Fitting an antibody to the regulatory protein Spx

The surface this antibody covers on the bacterial regulatory protein Spx is made of helices and neighbouring loops, where leucine and methionine side chains lie among charged and polar ones. The binder is an Fv, a pair of heavy-chain and light-chain variable domains.

Target sequence: MKVLFIEYPKCSTCQKAKKHLLSLGVEVEARHIVEDTPSVEELTAWWKRSGLPLKKFFNTSGNLYKELHMKERLPLMSEEEQLKLLSEHGMLIKRPLLVTEQVVLVGFKEENYTNLCSQS

Starting design: VH: EVQLVQSGAEVKKPGASVKVSCKASGYTFIFYVMHWVRQAPGQGLEWIGGILLIAGKIIYRRKFQGRVTMTADTSTSTVYMELSSLRSEDTAVYYCARAKGFDLAYWGQGTLVTVSS VL: DVQVTQSPSSLSASVGDRVTITCRSSQSLYLSDGFDALSWYLHKPGKAPQLLIYEADTRASGVPDRFSGSGSGTDFTLTISSLQPEDFATYYCMQLGNLIATFGQGTKVEIK

Residues are numbered sequentially along each chain, not by an antibody convention. All structures and binding changes are computed rather than measured, and reflect how a predictive model rates each interface. Each mutant is built on and compared with the template, the best design up to that point.

What does light-chain D33->N do in CDR-L1? Computed binding goes down sharply, and the template stays. The aspartate lies against target G62 and N63 and hydrogen bonds to the backbone of N63 and L64, while its own backbone bonds to target R95. With asparagine, the antibody cannot be placed reliably. The two side chains are nearly the same shape, so the negative charge, or the pair of accepting oxygens, probably matters.

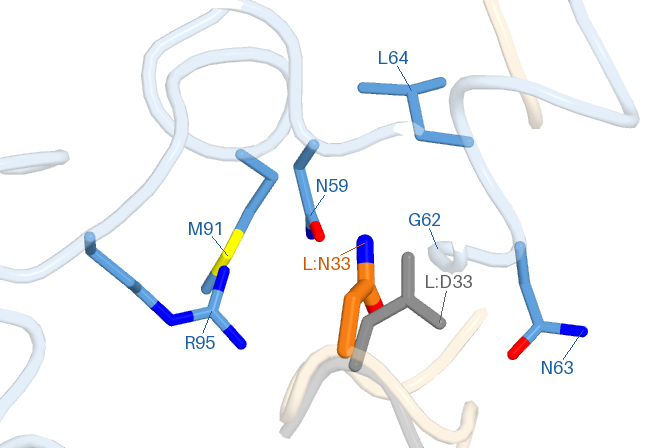
Light-chain D33->N is overlaid on the template's pose, with the old side chain gray, the new one orange, and target residues including G62, N63, L64 and R95 blue. In every panel, a dashed line is a polar contact in that particular model; a bond that most other predictions lack is treated as absent in the text.

How does light-chain D33->L fare? It is expected to hurt badly, so D33 is retained. No dependable pose emerges. Leucine branches much as aspartate does, but its side chain cannot hydrogen bond, which would leave the target backbone here without its polar partner.

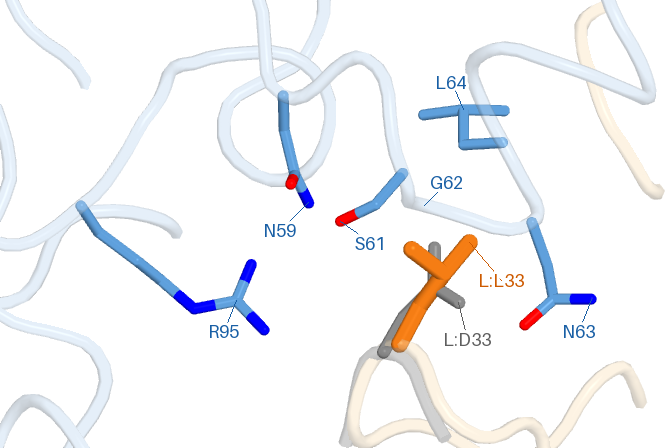
Light-chain D33->L is laid onto the template's pose beside target G62, N63, L64 and R95.

And light-chain D33->T? Predicted binding falls steeply, again with no trustworthy pose, and the template is unchanged. Threonine has a hydroxyl but is shorter and neutral. All three replacements remove the carboxylate, which suggests that neither similar size nor polarity can stand in for it.

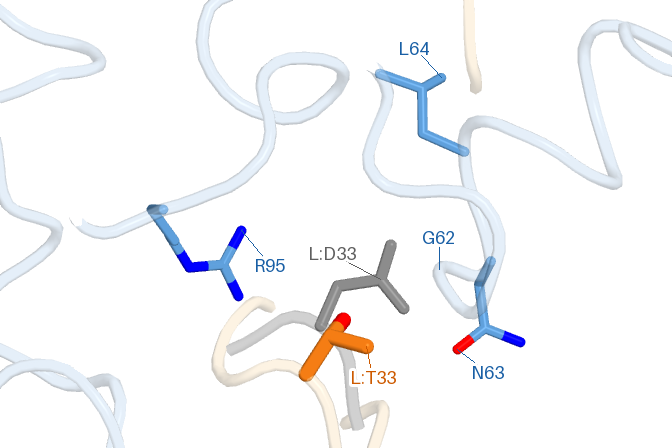
Light-chain D33->T appears on the template's pose with target G62, N63, L64 and R95.

What happens with heavy-chain F31->I in CDR-H1? Computed binding goes far down, and F31 stays. Its ring rests against target R73, L76 and M77, whereas the mutant has no reliable placement. Isoleucine is also hydrophobic, so this patch may need the reach and flat face of a ring.

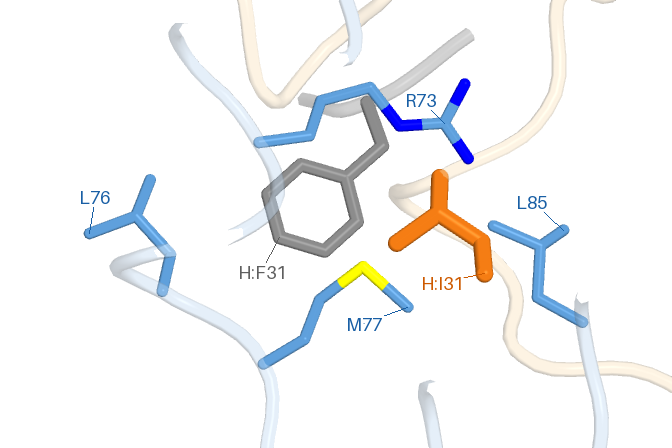
Heavy-chain F31->I is shown with target R73, L76, M77 and L85.

Does heavy-chain L52->I in CDR-H2 change anything? It is expected to hurt and is not kept. Both isomers touch target H69, but elsewhere the mutant loses a backbone hydrogen bond between light-chain N98 and target E67. Branching nearer the backbone may disturb the fit, though the local contact does not explain the result.

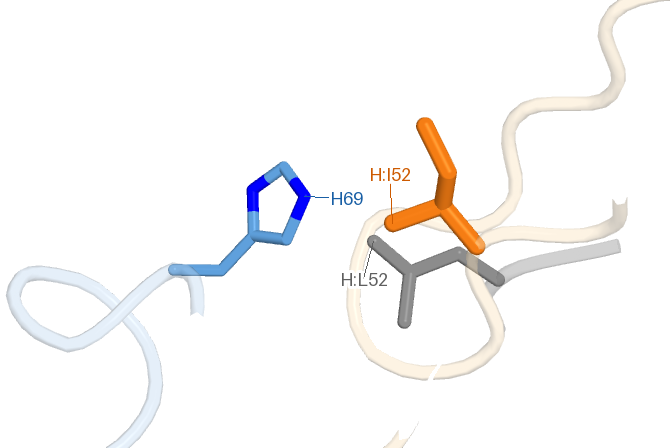
Heavy-chain L52->I is drawn beside target H69.

What about heavy-chain A55->K in the same loop? Computed binding goes up, and this mutant becomes the template. Alanine makes no lasting contact, while lysine reaches target H69 and E72. Its length probably adds useful packing, and its positive charge may suit the glutamate, although no salt bridge is modelled.

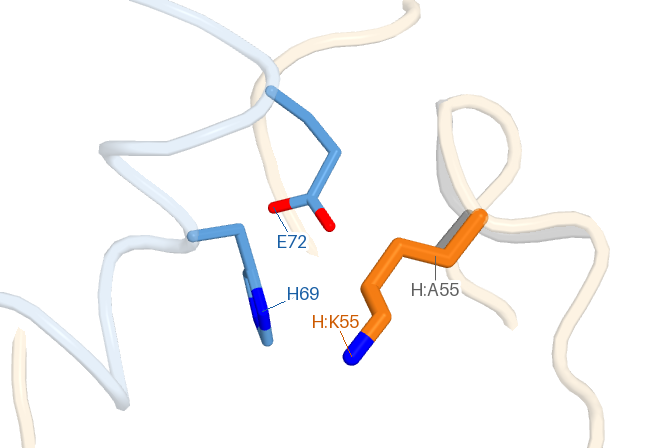
Heavy-chain A55->K is shown with target H69 and E72.

How does the complex respond to heavy-chain Y32->D in CDR-H1? The substitution is expected to help, and it joins K55 in the template. Tyrosine leans on and hydrogen bonds to target R73. Aspartate instead bonds to target H89, despite the like charge of target E88 nearby, and the antibody shifts. Heavy-chain T28 gains hydrogen bonds to target E88, heavy-chain F31 trades target L76 for E81, and heavy-chain I54 loses its packing against target E72 and R73. The benefit may come from this whole rearrangement as much as from the aspartate's own bond.

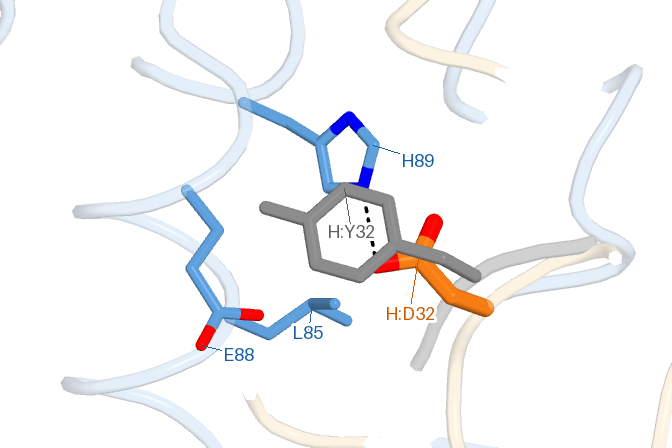
Heavy-chain Y32->D is shown near target L85, E88 and H89, with the old binder laid onto the new pose.

What follows from light-chain A101->G in CDR-L3? Modelled binding goes down, so alanine remains. Neither residue holds a contact with the target, and the changes appear in the other chain. Heavy-chain T28 and L53 lose hydrogen bonds to target E88 and R73, and heavy-chain L52 leaves target H69, while heavy-chain I54 and G101 gain contacts with target R73 and H89. A more flexible loop may alter how the two domains sit on Spx.

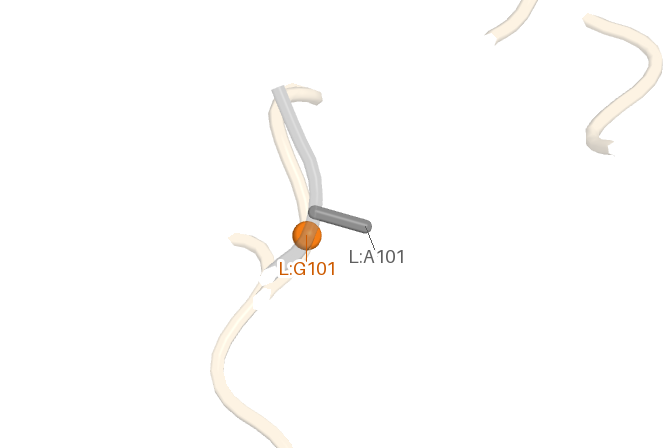
Light-chain A101->G is shown with no target residue near enough to draw.

What is the effect of light-chain I100->R next door? Computed binding goes up, and R100 is carried forward. Neither isoleucine nor arginine touches the target consistently, so the contacts leave this gain unexplained.

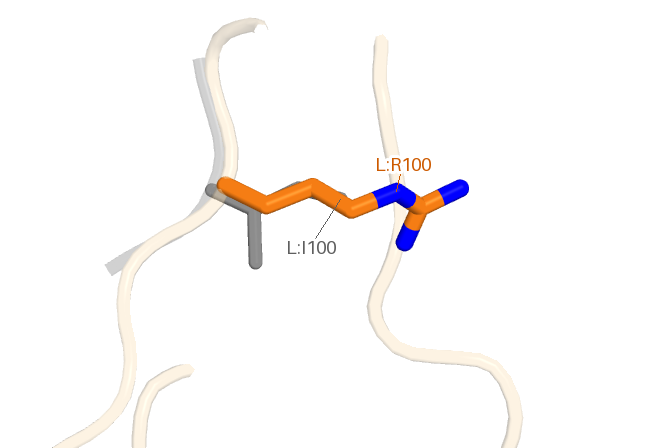
Light-chain I100->R appears with no target residue in drawing range.

How does light-chain D57->W in CDR-L2 turn out? A large drop in binding is predicted, and the template keeps D57. Its salt bridge with target K10 gives way to simple packing by tryptophan, and the pose moves. Some contacts form, including heavy-chain F31 with target L76, but hydrogen bonds from heavy-chain T28 to target E88 and from heavy-chain I30 to target R73 disappear. The charge pair probably helps to hold the antibody's orientation.

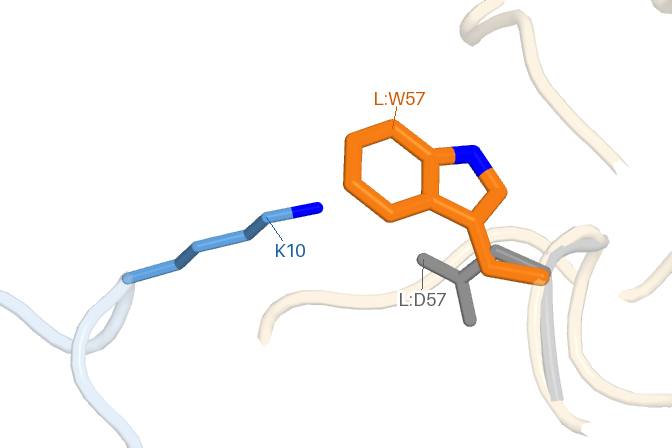
Light-chain D57->W is drawn with target K10, the old binder overlaid on the new pose.

What does heavy-chain K55->W bring? It is expected to hurt, and lysine stays. In the current template the lysine lies against target L76, whereas tryptophan meets target H69 and R73. Heavy-chain L52 loses its packing on those same residues, and heavy-chain I30 loses its backbone bond to R73. The bulky ring seems to displace a neighbour, where slender lysine adds reach over alanine without crowding.

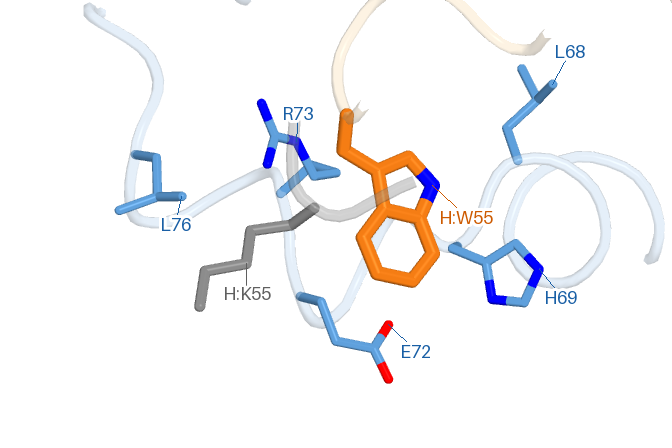
Heavy-chain K55->W is shown among target L68, H69, E72, R73 and L76.

Where does heavy-chain F102->R in CDR-H3 lead? Computed binding plunges, and the mutant is set aside. Phenylalanine nestles against target N63, L64 and E67, but arginine yields no credible pose. Although the glutamate offers an opposite charge, the site apparently depends more on nonpolar packing.

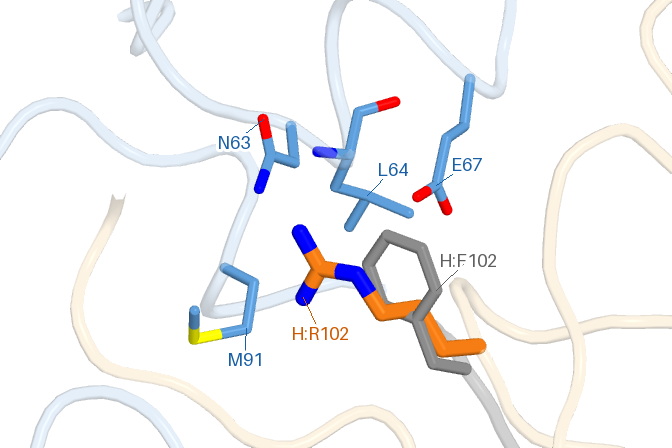
Heavy-chain F102->R is drawn with target N63, L64, E67 and M91.

And heavy-chain F102->Y? This is expected to hurt greatly, so F102 remains. Tyrosine still contacts target L64 and E67 and adds a hydrogen bond to the L64 backbone. However, it loses the packing on target N63, and heavy-chain I30, L53 and I54 lose backbone bonds to target R73. Making room for the hydroxyl seems to cost more across the interface than the new bond returns.

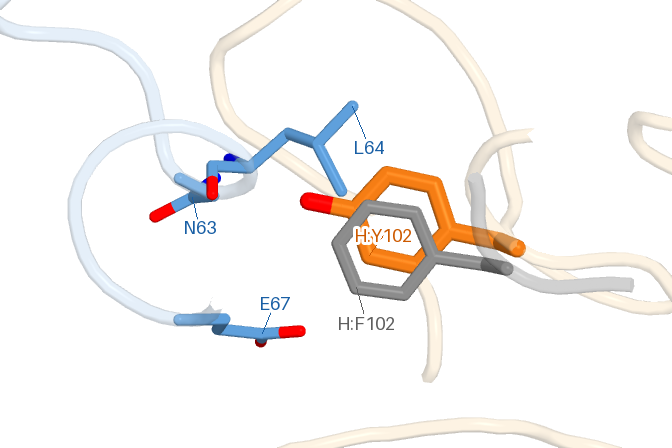
Heavy-chain F102->Y is shown beside target N63, L64 and E67.

What comes of heavy-chain G101->L in the same loop? Predicted binding goes down heavily, and glycine is kept. It only grazes target L64 and H89, and with leucine the antibody's placement becomes uncertain. There may be no room for a side chain, or the loop may need a backbone shape that glycine adopts easily.

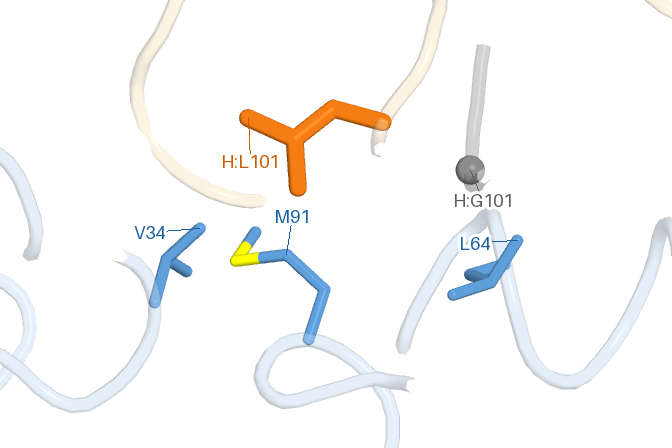
Heavy-chain G101->L appears with target V34, L64 and M91.

How does light-chain G34->A in CDR-L1 compare with the template? Its computed binding is far lower, and the template stands. Glycine just brushes target K10, while alanine presses against it. Light-chain D33 gains a hydrogen bond to target N63, but target R73 loses its backbone bonds with heavy-chain I30 and L53 and its packing with heavy-chain L52. Even a methyl group here may tilt the antibody or reshape the loop.

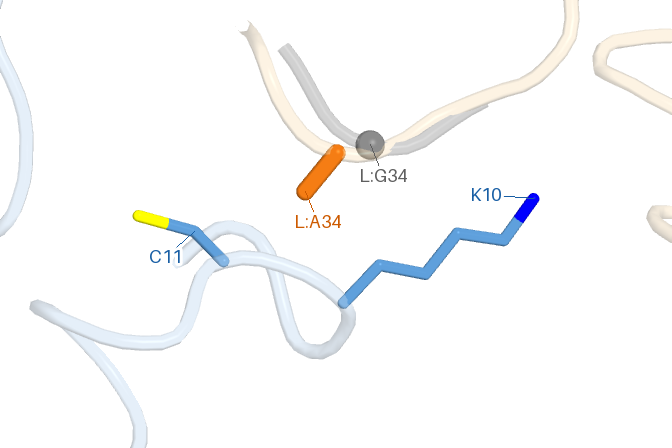
Light-chain G34->A is shown with target K10 and C11.

The best design overall carries heavy-chain A55->K + heavy-chain Y32->D + light-chain I100->R. Its computed binding is far above that of the starting design, and its interface is predicted with confidence.

Final design: VH: EVQLVQSGAEVKKPGASVKVSCKASGYTFIFDVMHWVRQAPGQGLEWIGGILLIKGKIIYRRKFQGRVTMTADTSTSTVYMELSSLRSEDTAVYYCARAKGFDLAYWGQGTLVTVSS VL: DVQVTQSPSSLSASVGDRVTITCRSSQSLYLSDGFDALSWYLHKPGKAPQLLIYEADTRASGVPDRFSGSGSGTDFTLTISSLQPEDFATYYCMQLGNLRATFGQGTKVEIK

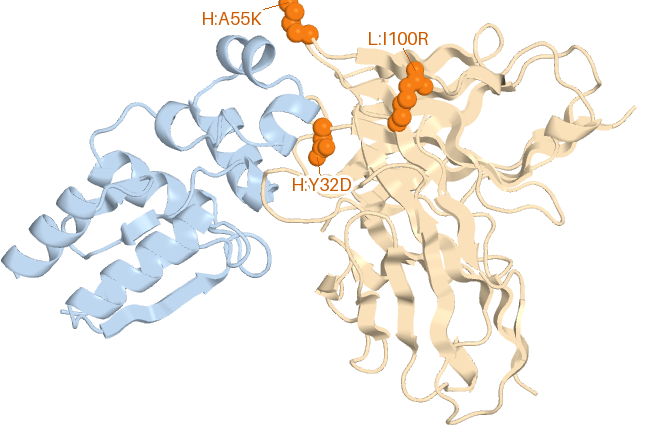
The whole final complex is shown with the target pale blue, the binder pale orange, and side chains that differ from the start as orange spheres.

The predictions favor acidic side chains at three polar sites on Spx. In the final model, light-chain D33 bonds to the backbone of target N63 and forms a salt bridge with target R95, light-chain D57 pairs with target K10, and heavy-chain D32 bonds to target H89. They also favor plain phenylalanine rings at heavy-chain 102, against target N63, L64 and E67, and at heavy-chain 31, against target R73, M77, E81 and L85. Backbone hydrogen bonds tie CDR-H1 and CDR-H2 to target R73, and several mutants with lower predicted binding lose part of that network.

Around these anchors, the preferred residues are leucine at heavy-chain 52, a long, flexible lysine at heavy-chain 55, and light-chain R100 and A101, although neither of those two makes a steady contact. The predictions argue against removing the light-chain carboxylates at 33 and 57, adding polarity at heavy-chain 102, putting a bulky ring at heavy-chain 55, or enlarging the glycines at heavy-chain 101 and light-chain 34. On this surface, a new local contact is expected to help only if it outweighs what it disturbs elsewhere.